Scientist: The target is a bacterial UPF0033 domain-containing protein: MTIPIHIHKLDTRGFLCPIPIIKLKKLVDGLDIEDGGKQIIKLYSDDPVSDVDVRAWCLDNGQELGGLEKKGKDFIFKIIVRI

The starting binder is an antibody Fv, with each chain numbered sequentially: VH: QVQLVQSGAEVKKPGSSVKVSCKASGGSISNDLVSWVRQAPGQGLEWMGWILAIYDAANYAQKFQGRVIITADESSNTAYMELNSLKSEDTAVYYCAKGDDTGSGRRGIPRGFQFGIWGQGTMVTVSS VL: DIVLTQTPLSLPVSLGDQASISCRSSQSLLLSDAYTQLHWYLQKPGQSPKLLIYKVSNRFSGVPDRFSGSGSGTDFTLKISRVEAEDLGVYFCSQGVRFNQITFGAGTKLELK

Computed backbone of the complex, before any changes:
């Protein structure tokens, strides 16, 4: 039996604080969790403060920051949603 | 030049609610963070939360989570702060404030937390 | 939470004096790309706060050049080169490092001796 894995791309490049966090919250609030599937969000941001804001959001909302990749000015966050 | 004009002073009983309005003129609030800050008599400043109306998105300080509701009506260019379950400790002057940042989110590092524009304040007195 | 500690809490001066007000943060306010969200306000009696200095050292529109801000990391200073009567009131520092946690110092009252 394989648990479904749902990967969501959320591209917020071109936006500054607090818009990336607003978009992240809206995505998570709208997730369909009925199938018990693993939910992973790949958040793209080029806002310099995103490292601080995304970490704070994950901590405050009980979500796991599973990884961060930096390519030039771009951040790619891997967020593992904890239901 | 943007101005923020707030509703008038209120006297409330413990356990009730208050809703303070903050009407902007000379510019739209839709793309700007509008914050609410309060000041108890003889005390310092305490941030309560913000709203970004274009996204219908609000965020609250942890202390007020569950008691405060911040909303905006873009058609009337007015932000609102509602504080529920009032206690005597909620007696304060309530301010709306905004930065000059936009919500467009392009290059630069604007945060709307450098409050360049303040309403005149609304005294809310909670007494039995 | 990030706590801002202002010193002194009361600063008696004569007009024309130089004044210096300290704001110390419980955590570094340095962001990864060097923008520091530390701001200064003046509240005169019976008035709303007014922004003086934003992002450590930038004077807000209409603020006289006798006001200057400096500092980095956890230690910040507001200086007034020559105090005028219109400068009397309570000065607050504030920080906005996190999107959901804006905090203020307790204030420094600048008053005549």
């Amino acid at each position: 039996m394989t648990i479904p894995i749902h990967i969501h791309k959320l591209d917020t490049r071109g936006f500054l604080c607090p818009i990336p966090i607003i978009k992240l919250k809206k995505l998570v609030d709208g997730l369909d969790i009925e199938d018990g599937g693993k939910q992973i969000i790949k958040l793209y941001s080029d806002d310099p403060v995103s490292d601080v804001d995304v970490r704070a959001w994950c901590l405050d909302n009980g979500q796991e920051l599973g990884g961060l990749e930096k390519k030039g000015k771009d951040f790619i966050f891997k967020i593992i949603v904890r239901i | 030049q943007v101005q923020l004009v707030q509703s008038g002073a209120e006297v409330k009983k413990p356990g009730s609610s208050v809703k303070v309005s903050c009407k902007a003129s000379g510019g739209s609030i839709s793309n700007d963070l509008v914050s609410w800050v309060r000041q108890a008599p003889g005390q310092g400043l305490e941030w309560m939360g913000w709203i970004l109306a274009i996204y219908d998105a609000a965020n609250y300080a942890q202390k007020f989570q569950g008691r405060v509701i911040i909303t905006a009506d873009e058609s009337s260019n007015t932000a609102y702060m509602e504080l529920n379950s009032l206690k005597s400790e909620d007696t304060a002057v309530y301010y709306c404030a905004k930065g000059d940042d936009t919500g467009s989110g392009r290059r630069g590092i604007p945060r709307g937390f450098q409050f360049g524009i303040w309403g005149q304040g609304t005294m809310v007195t909670v007494s039995s | 939470d990030i706590v801002l500690t202002q010193t002194p809490l009361s600063l008696p001066v004569s007009l024309g004096d130089q004044a210096s007000i300290s704001c110390r943060s419980s955590q570094s306010l340095l962001l990864s790309d060097a923008y520091t969200q530390l701001h200064w306000y003046l509240q005169k009696p019976g008035q709303s706060p007014k922004l003086l200095i934003y992002k450590v050292s930038n004077r807000f529109s209409g603020v006289p050049d006798r006001f200057s801000g400096s500092g980095s990391g956890t230690d910040f200073t507001l200086k007034i080169s020559r105090v005028e009567a219109e400068d009397l009131g309570v000065y607050f520092c504030s920080q906005g490092v996190r999107f959901n946690q804006i905090t203020f110092g307790a204030g420094t009252k600048l008053e005549l001796k």

What does the site look like?

Colleague: It is largely helical, with hydrophobic residues such as I19, I22, V49 and W57 alongside acidic D53 and D60, and a loop from G14 to P18. The heavy chain covers the target's P18, I19 and I22, while the light chain reaches I21 and the stretch from P48 to D60. All the structures and binding changes here come from computation, not measurement.

Scientist: Should I expect light F99->Y, in CDR-L3, to boost binding?

Colleague: Yes, a boost is predicted, and it becomes the current lead. Tyrosine keeps phenylalanine's packing against the target's I21, D53 and W57 and adds a backbone hydrogen bond with D53. Heavy L52 and I109 also gain contact with target I19. A ring with a polar tip probably suits this mix of greasy and acidic residues.

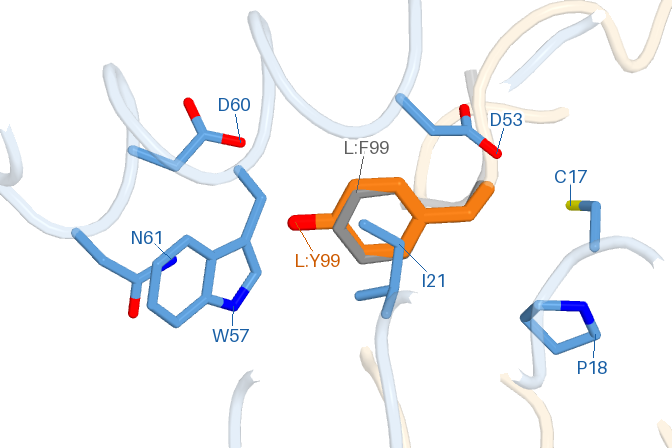
Light F99->Y near target I21, D53 and W57, with the old side chain gray, the new one orange and target residues blue. Only one of the repeated predictions is pictured each time, with dashes for its possible hydrogen bonds; the text follows the consensus of the predictions, so the two can differ.

Scientist: Can you tell me whether heavy T102->P and I109->S with light Q37->L make a weaker binder?

Colleague: Not weaker; stronger in the model, so all three carry forward. Heavy 102 in CDR-H3 has no stable contact either way, and heavy 109 trades packing on target I19 for a graze of L16. Light L37 newly brushes target V49, and light Y99 gains A56. Proline may stiffen the loop, but no single mutation can take the credit.

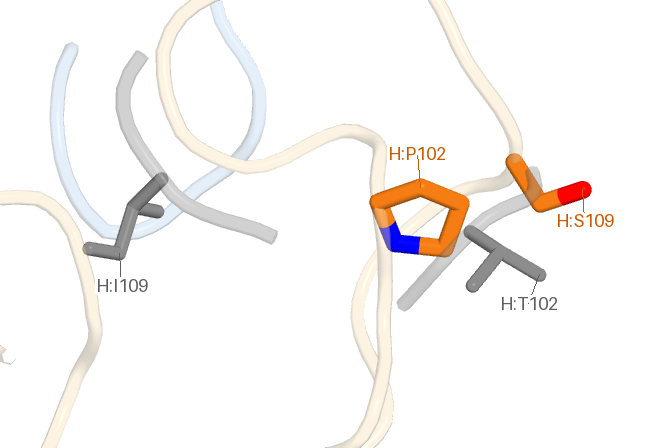
Heavy I109->S and T102->P, with the old binder laid onto the new pose and no target residue close enough to draw.

Scientist: Do heavy L52->V, A57->I and G103->Q weaken binding?

Colleague: Yes, they are predicted to, so the current lead stays. In CDR-H2, the shorter V52 keeps target I22 but loses I19, while I57 extends from I22 to K25 and K26. Heavy Y55 also packs against K26, and heavy Q103 just reaches target L16. The added contacts may not repay the lost hydrophobic cover on I19.

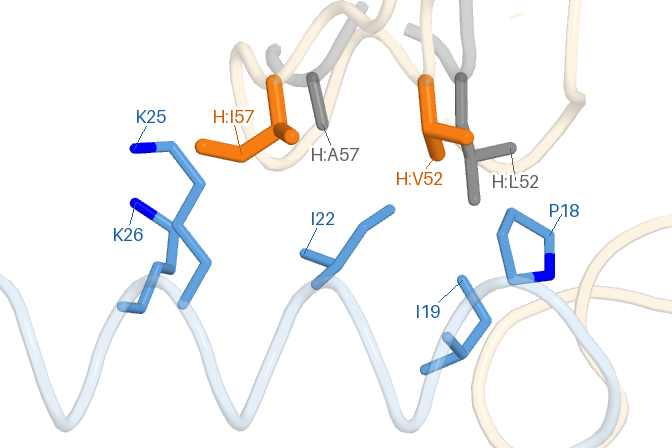
Heavy A57->I and L52->V near target I19, I22, K25 and K26.

Scientist: Rank light L31->F, Y99->R and Q101->Y against the current lead. Which binds more strongly?

Colleague: The current lead, by a wide predicted margin. Light L31 had rested on target V49 and Y99 on the patch around W57, while Q101 had no lasting contact. The variant cannot be placed reliably, so its contacts are unknown. Losing the ring at light 99 is one plausible cause.

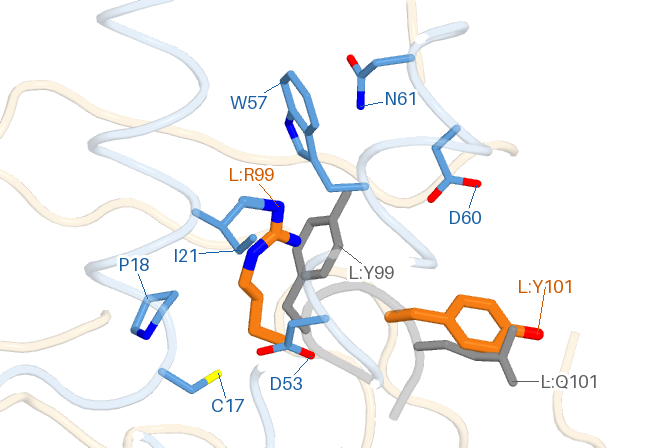
Light Y99->R and Q101->Y near target I21, D53, W57 and D60.

Scientist: Do light V97->Y, Y99->K and N100->R leave affinity intact?

Colleague: No, predicted affinity drops sharply, again without a trustworthy pose. These mutations replace light V97 against target V52, the Y99 ring, and N100's hydrogen bond to target D60. Positive charges might seem suited to D53 and D60, but apparently they cannot make up for what is removed.

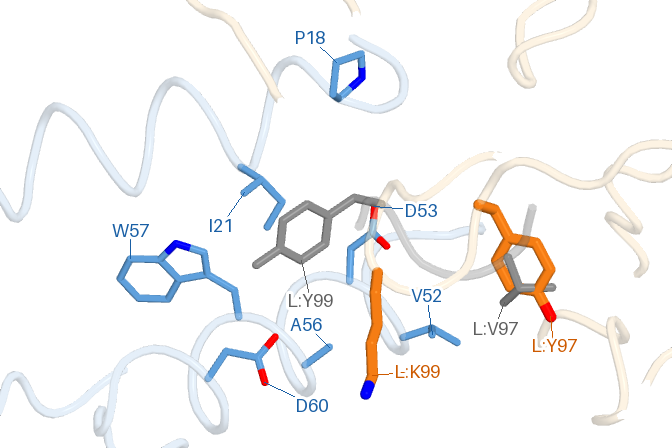
Light Y99->K and V97->Y near target V52, D53, W57 and D60.

Scientist: Should I expect a boost from light Y35->T and V97->M?

Colleague: Yes, the predictions favor this pair, and it becomes the current lead. In CDR-L1, light 35 gives up a faint contact with target P48, while light L31 gains packing there. Light 97 goes from packing on target V52 to lightly touching V49, V52 and D53. Flexible methionine may follow that surface better, though the two mutations come together.

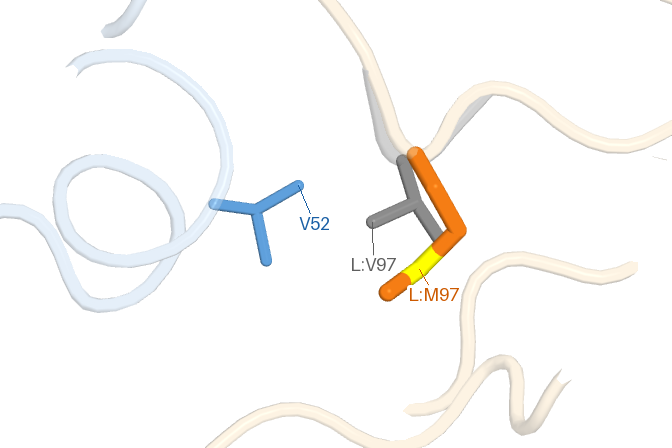
Light V97->M beside target V52.

Scientist: I wonder whether heavy R107->E with light S32->I and N100->I gives a weaker binder.

Colleague: Yes, a weaker one in the model, so it is set aside. Heavy 107 loses a salt bridge to target D46, though it also sheds a like-charge encounter with K73. Light I32 packs against target F75, which serine only skimmed. Light I100 cannot hydrogen-bond to target D60, and a bond that light Y99 makes to D60 in the current lead goes too. The lost polar partners probably outweigh the new packing.

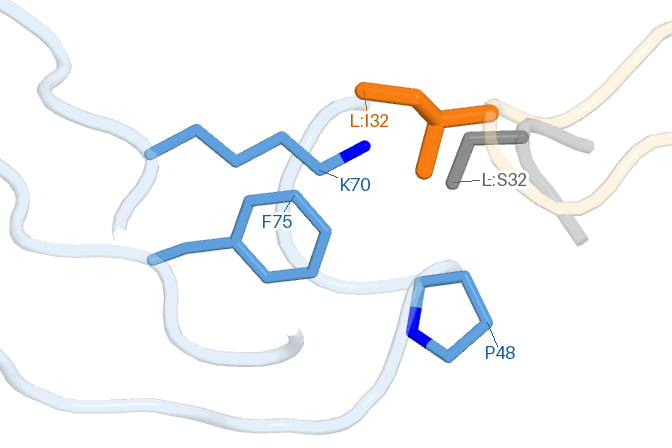
Light S32->I near target P48, K70 and F75.

Scientist: Do heavy W50->I and Y55->F with light Y99->F weaken binding?

Colleague: Yes, severely by prediction, and no dependable pose emerges. Heavy W50 had covered target P18 and I22, and heavy Y55 had covered I19 and I22. The variant removes a broad ring and both tyrosine hydroxyls. The starting design holds a pose with light F99, so I suspect the heavy mutations contribute.

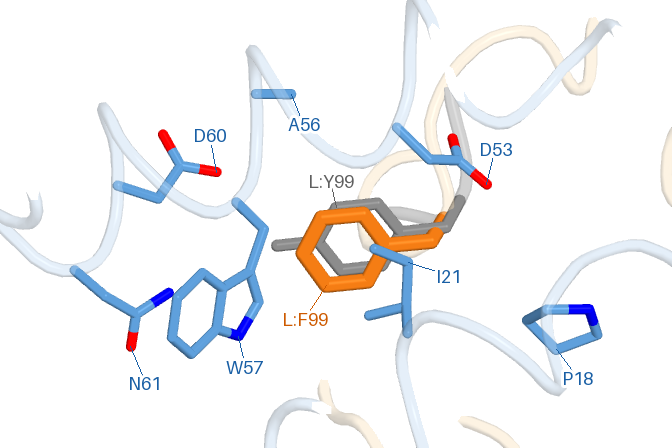
Light Y99->F near target I21, D53, W57 and D60.

Scientist: Which binds more strongly, the current lead or a variant with heavy G103->Y and light R98->N?

Colleague: The variant is computed to be stronger and takes over as the current lead. Light R98 only grazed target V52, D53 and A56, whereas the shorter, neutral N98 settles against V52. Heavy 103 has no persistent contact before or after, but heavy R111 gains a salt bridge to target D47. Either mutation could be helping, perhaps by adjusting how the loops sit.

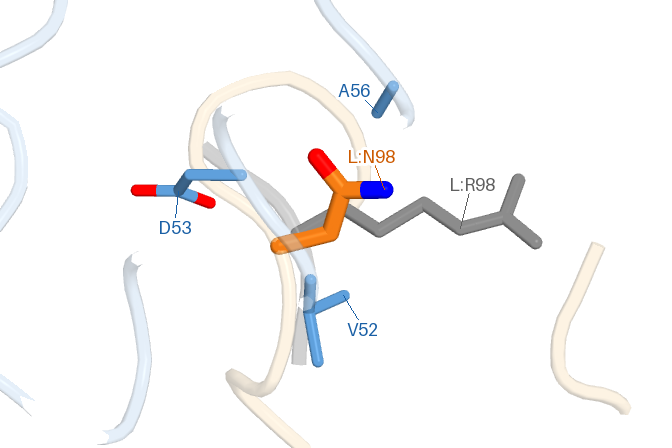
Light R98->N near target V52, D53 and A56.

Scientist: Does light M97->V alone leave affinity intact?

Colleague: No, modelled affinity drops, so methionine stays. This isolates a preference for methionine over valine here. Both touch target V49, V52 and D53 only lightly, so the contacts don't explain it.

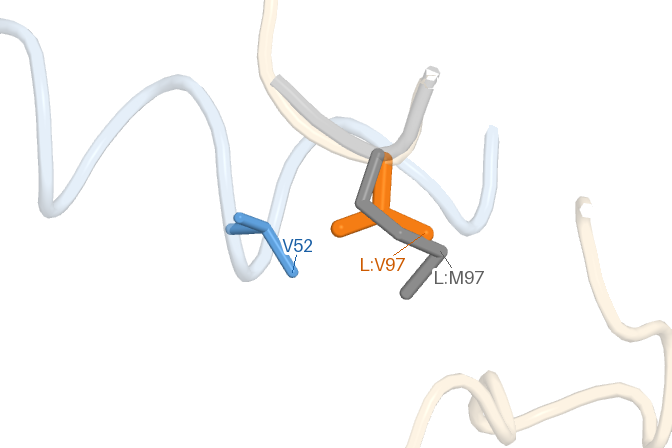
Light M97->V beside target V52.

Scientist: Should I expect heavy L33->V and G105->R to boost binding?

Colleague: No, expect a decline, and the current lead stands. In CDR-H1, heavy V33 still packs against target P18, as leucine did. Heavy R105 brushes target F15 where glycine made no steady contact, and heavy F113 packs on target C17. These contacts offer no clear reason for the loss.

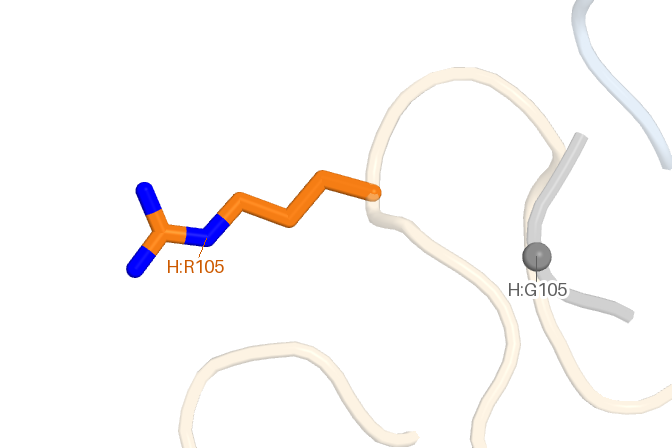
Heavy G105->R, with the old binder laid onto the new pose and no target residue close enough to draw.

Scientist: Might you tell me if heavy Y55->L and F113->L make this a weaker binder?

Colleague: Yes, a much weaker one is predicted. Heavy L55 keeps target I22 and the backbone hydrogen bond with K26 but loses I19, as does heavy L52. Heavy 113 loses its slight touch on target C17. Heavy Y103 picks up I19, yet that seems a poor substitute for cover from CDR-H2.

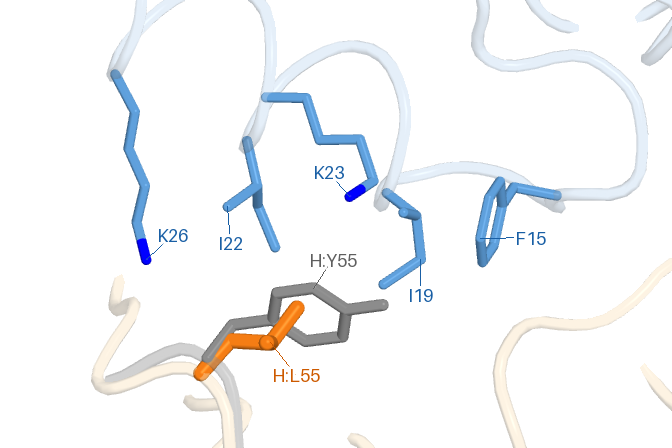
Heavy Y55->L near target I19, I22 and K26.

Scientist: Does light L31->W weaken binding?

Colleague: Yes, greatly, according to the prediction. Tryptophan keeps leucine's contacts with target P48 and V49 and adds V52, but heavy L52 comes away from target I19. The bulky ring may nudge the whole Fv out of its best fit, so touching more of the target locally need not help.

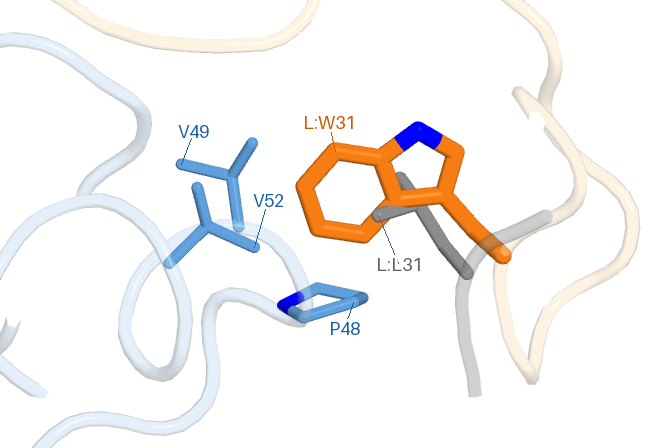
Light L31->W near target P48, V49 and V52.

Scientist: How do light M97->V and Y99->W rank against the current lead?

Colleague: The current lead is predicted to bind far more strongly. Light W99 keeps target I21 and hydrogen-bonds to D53, but turns toward C17 and P18, giving up A56, W57 and D60. Light V97 only grazes D53, and light N98 leaves target V52, though heavy R107 gains packing on target D46. Valine already costs something alone, and the displaced ring probably adds to that.

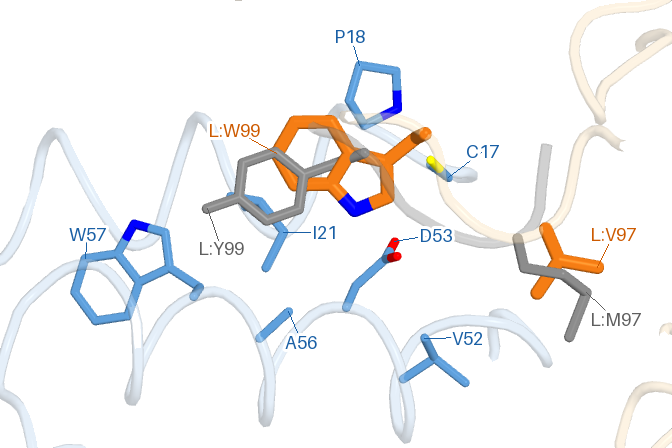
Light Y99->W and M97->V near target C17, P18, I21, D53 and W57.

Scientist: Does heavy G108->E leave affinity intact?

Colleague: Yes, predicted affinity is about the same, and the current lead is kept. Glycine only skims target F15 and I19, and glutamate makes no lasting contact. This CDR-H3 position probably lets the charge face solvent.

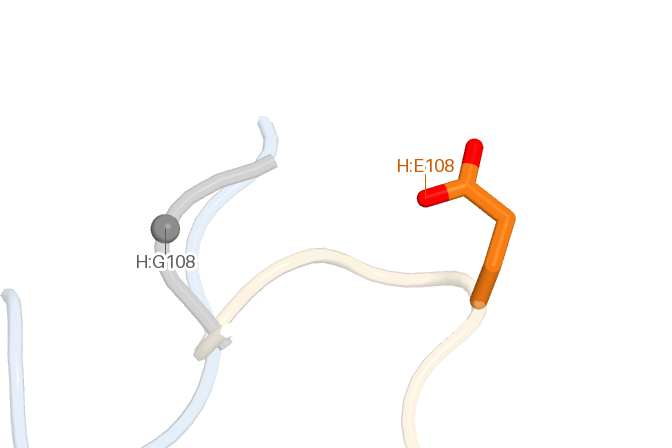
Heavy G108->E, with the old binder laid onto the new pose and no target residue close enough to draw.

Scientist: Should I expect light S32->D, Y99->E and N100->F to boost binding?

Colleague: No, expect a steep decline. Light D32 gains a salt bridge to target K70, but E99 leaves tyrosine's patch for C17 and P18 and sits near the like-charged D53. Light F100 swaps the bond to target D60 for packing on A56 and W57. The pose shifts, and heavy L52 loses target I19 and I22. Repulsion and the missing tyrosine are likely contributors.

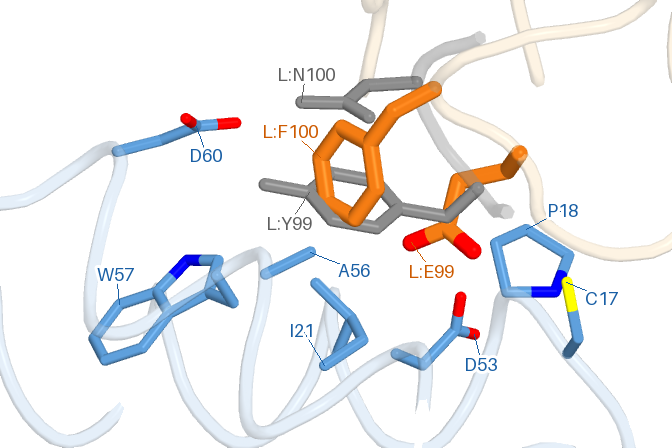
Light Y99->E and N100->F near target P18, D53, A56, W57 and D60.

Scientist: I was wondering whether light S32->K and Y99->Q make a weaker binder.

Colleague: Yes, far weaker in the model. Light K32 forms a salt bridge with target D51 but lies close to positive K70. Light Q99 packs on target P18 and I21, without tyrosine's hold on D53, A56, W57 and D60, and light N98 loses target V52. Even a neutral polar side chain seems unable to replace the ring, although the lysine may share the blame.

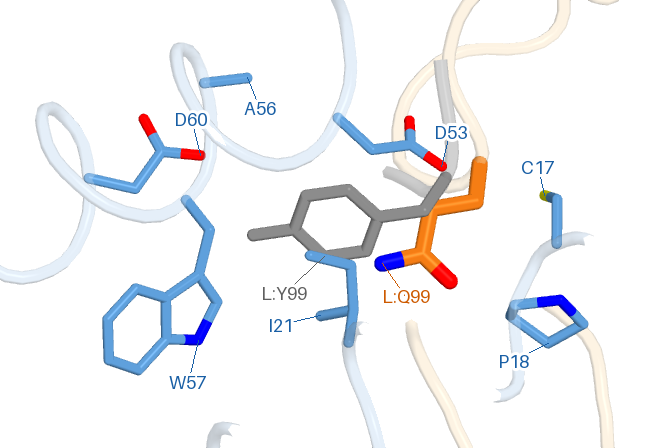
Light Y99->Q near target P18, I21, D53, W57 and D60.

Scientist: Which design is best overall?

Colleague: The one with heavy T102->P, G103->Y and I109->S, plus light Y35->T, Q37->L, V97->M, R98->N and F99->Y. It is predicted to bind far better than the start, with a confidently modelled interface. Its sequence is: VH: QVQLVQSGAEVKKPGSSVKVSCKASGGSISNDLVSWVRQAPGQGLEWMGWILAIYDAANYAQKFQGRVIITADESSNTAYMELNSLKSEDTAVYYCAKGDDPYSGRRGSPRGFQFGIWGQGTMVTVSS VL: DIVLTQTPLSLPVSLGDQASISCRSSQSLLLSDATTLLHWYLQKPGQSPKLLIYKVSNRFSGVPDRFSGSGSGTDFTLKISRVEAEDLGVYFCSQGMNYNQITFGAGTKLELK

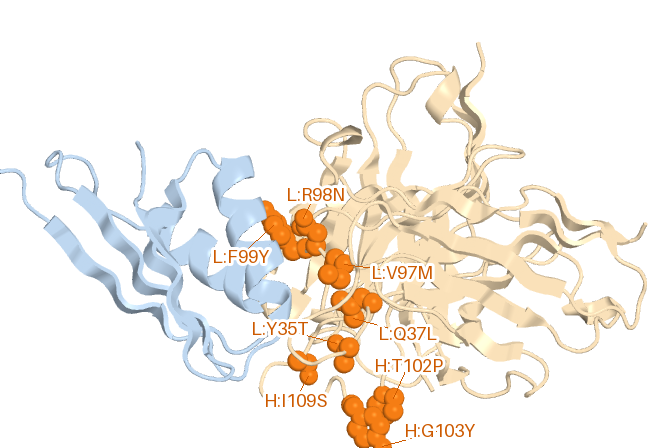
The final complex, with the target pale blue, the binder pale orange and side chains that differ from the start as orange spheres.

Scientist: So what does this target want from a binder?

Colleague: The predictions favor tyrosine at light 99, lying against target I21, A56 and W57 and hydrogen-bonding with D53 and D60. Beside it they favor methionine over valine at light 97, and the best design has compact asparagines at light 98 and 100, meeting target V52 and D60. Light 31 does better with leucine than tryptophan against target P48 and V49.

On the heavy chain, they favor keeping the hydrophobic cover of L33, W50, L52 and Y55 over target P18, I19 and I22. Heavy R111 adds a salt bridge to target D47 and a backbone hydrogen bond to C17.

They disfavor variants that replace light Y99, enlarge light L31, shrink those heavy side chains or strip the polar partners from target D60, though much of that evidence comes from combined mutations. A new salt bridge or extra contact at the edge does not appear to compensate for disturbing this core.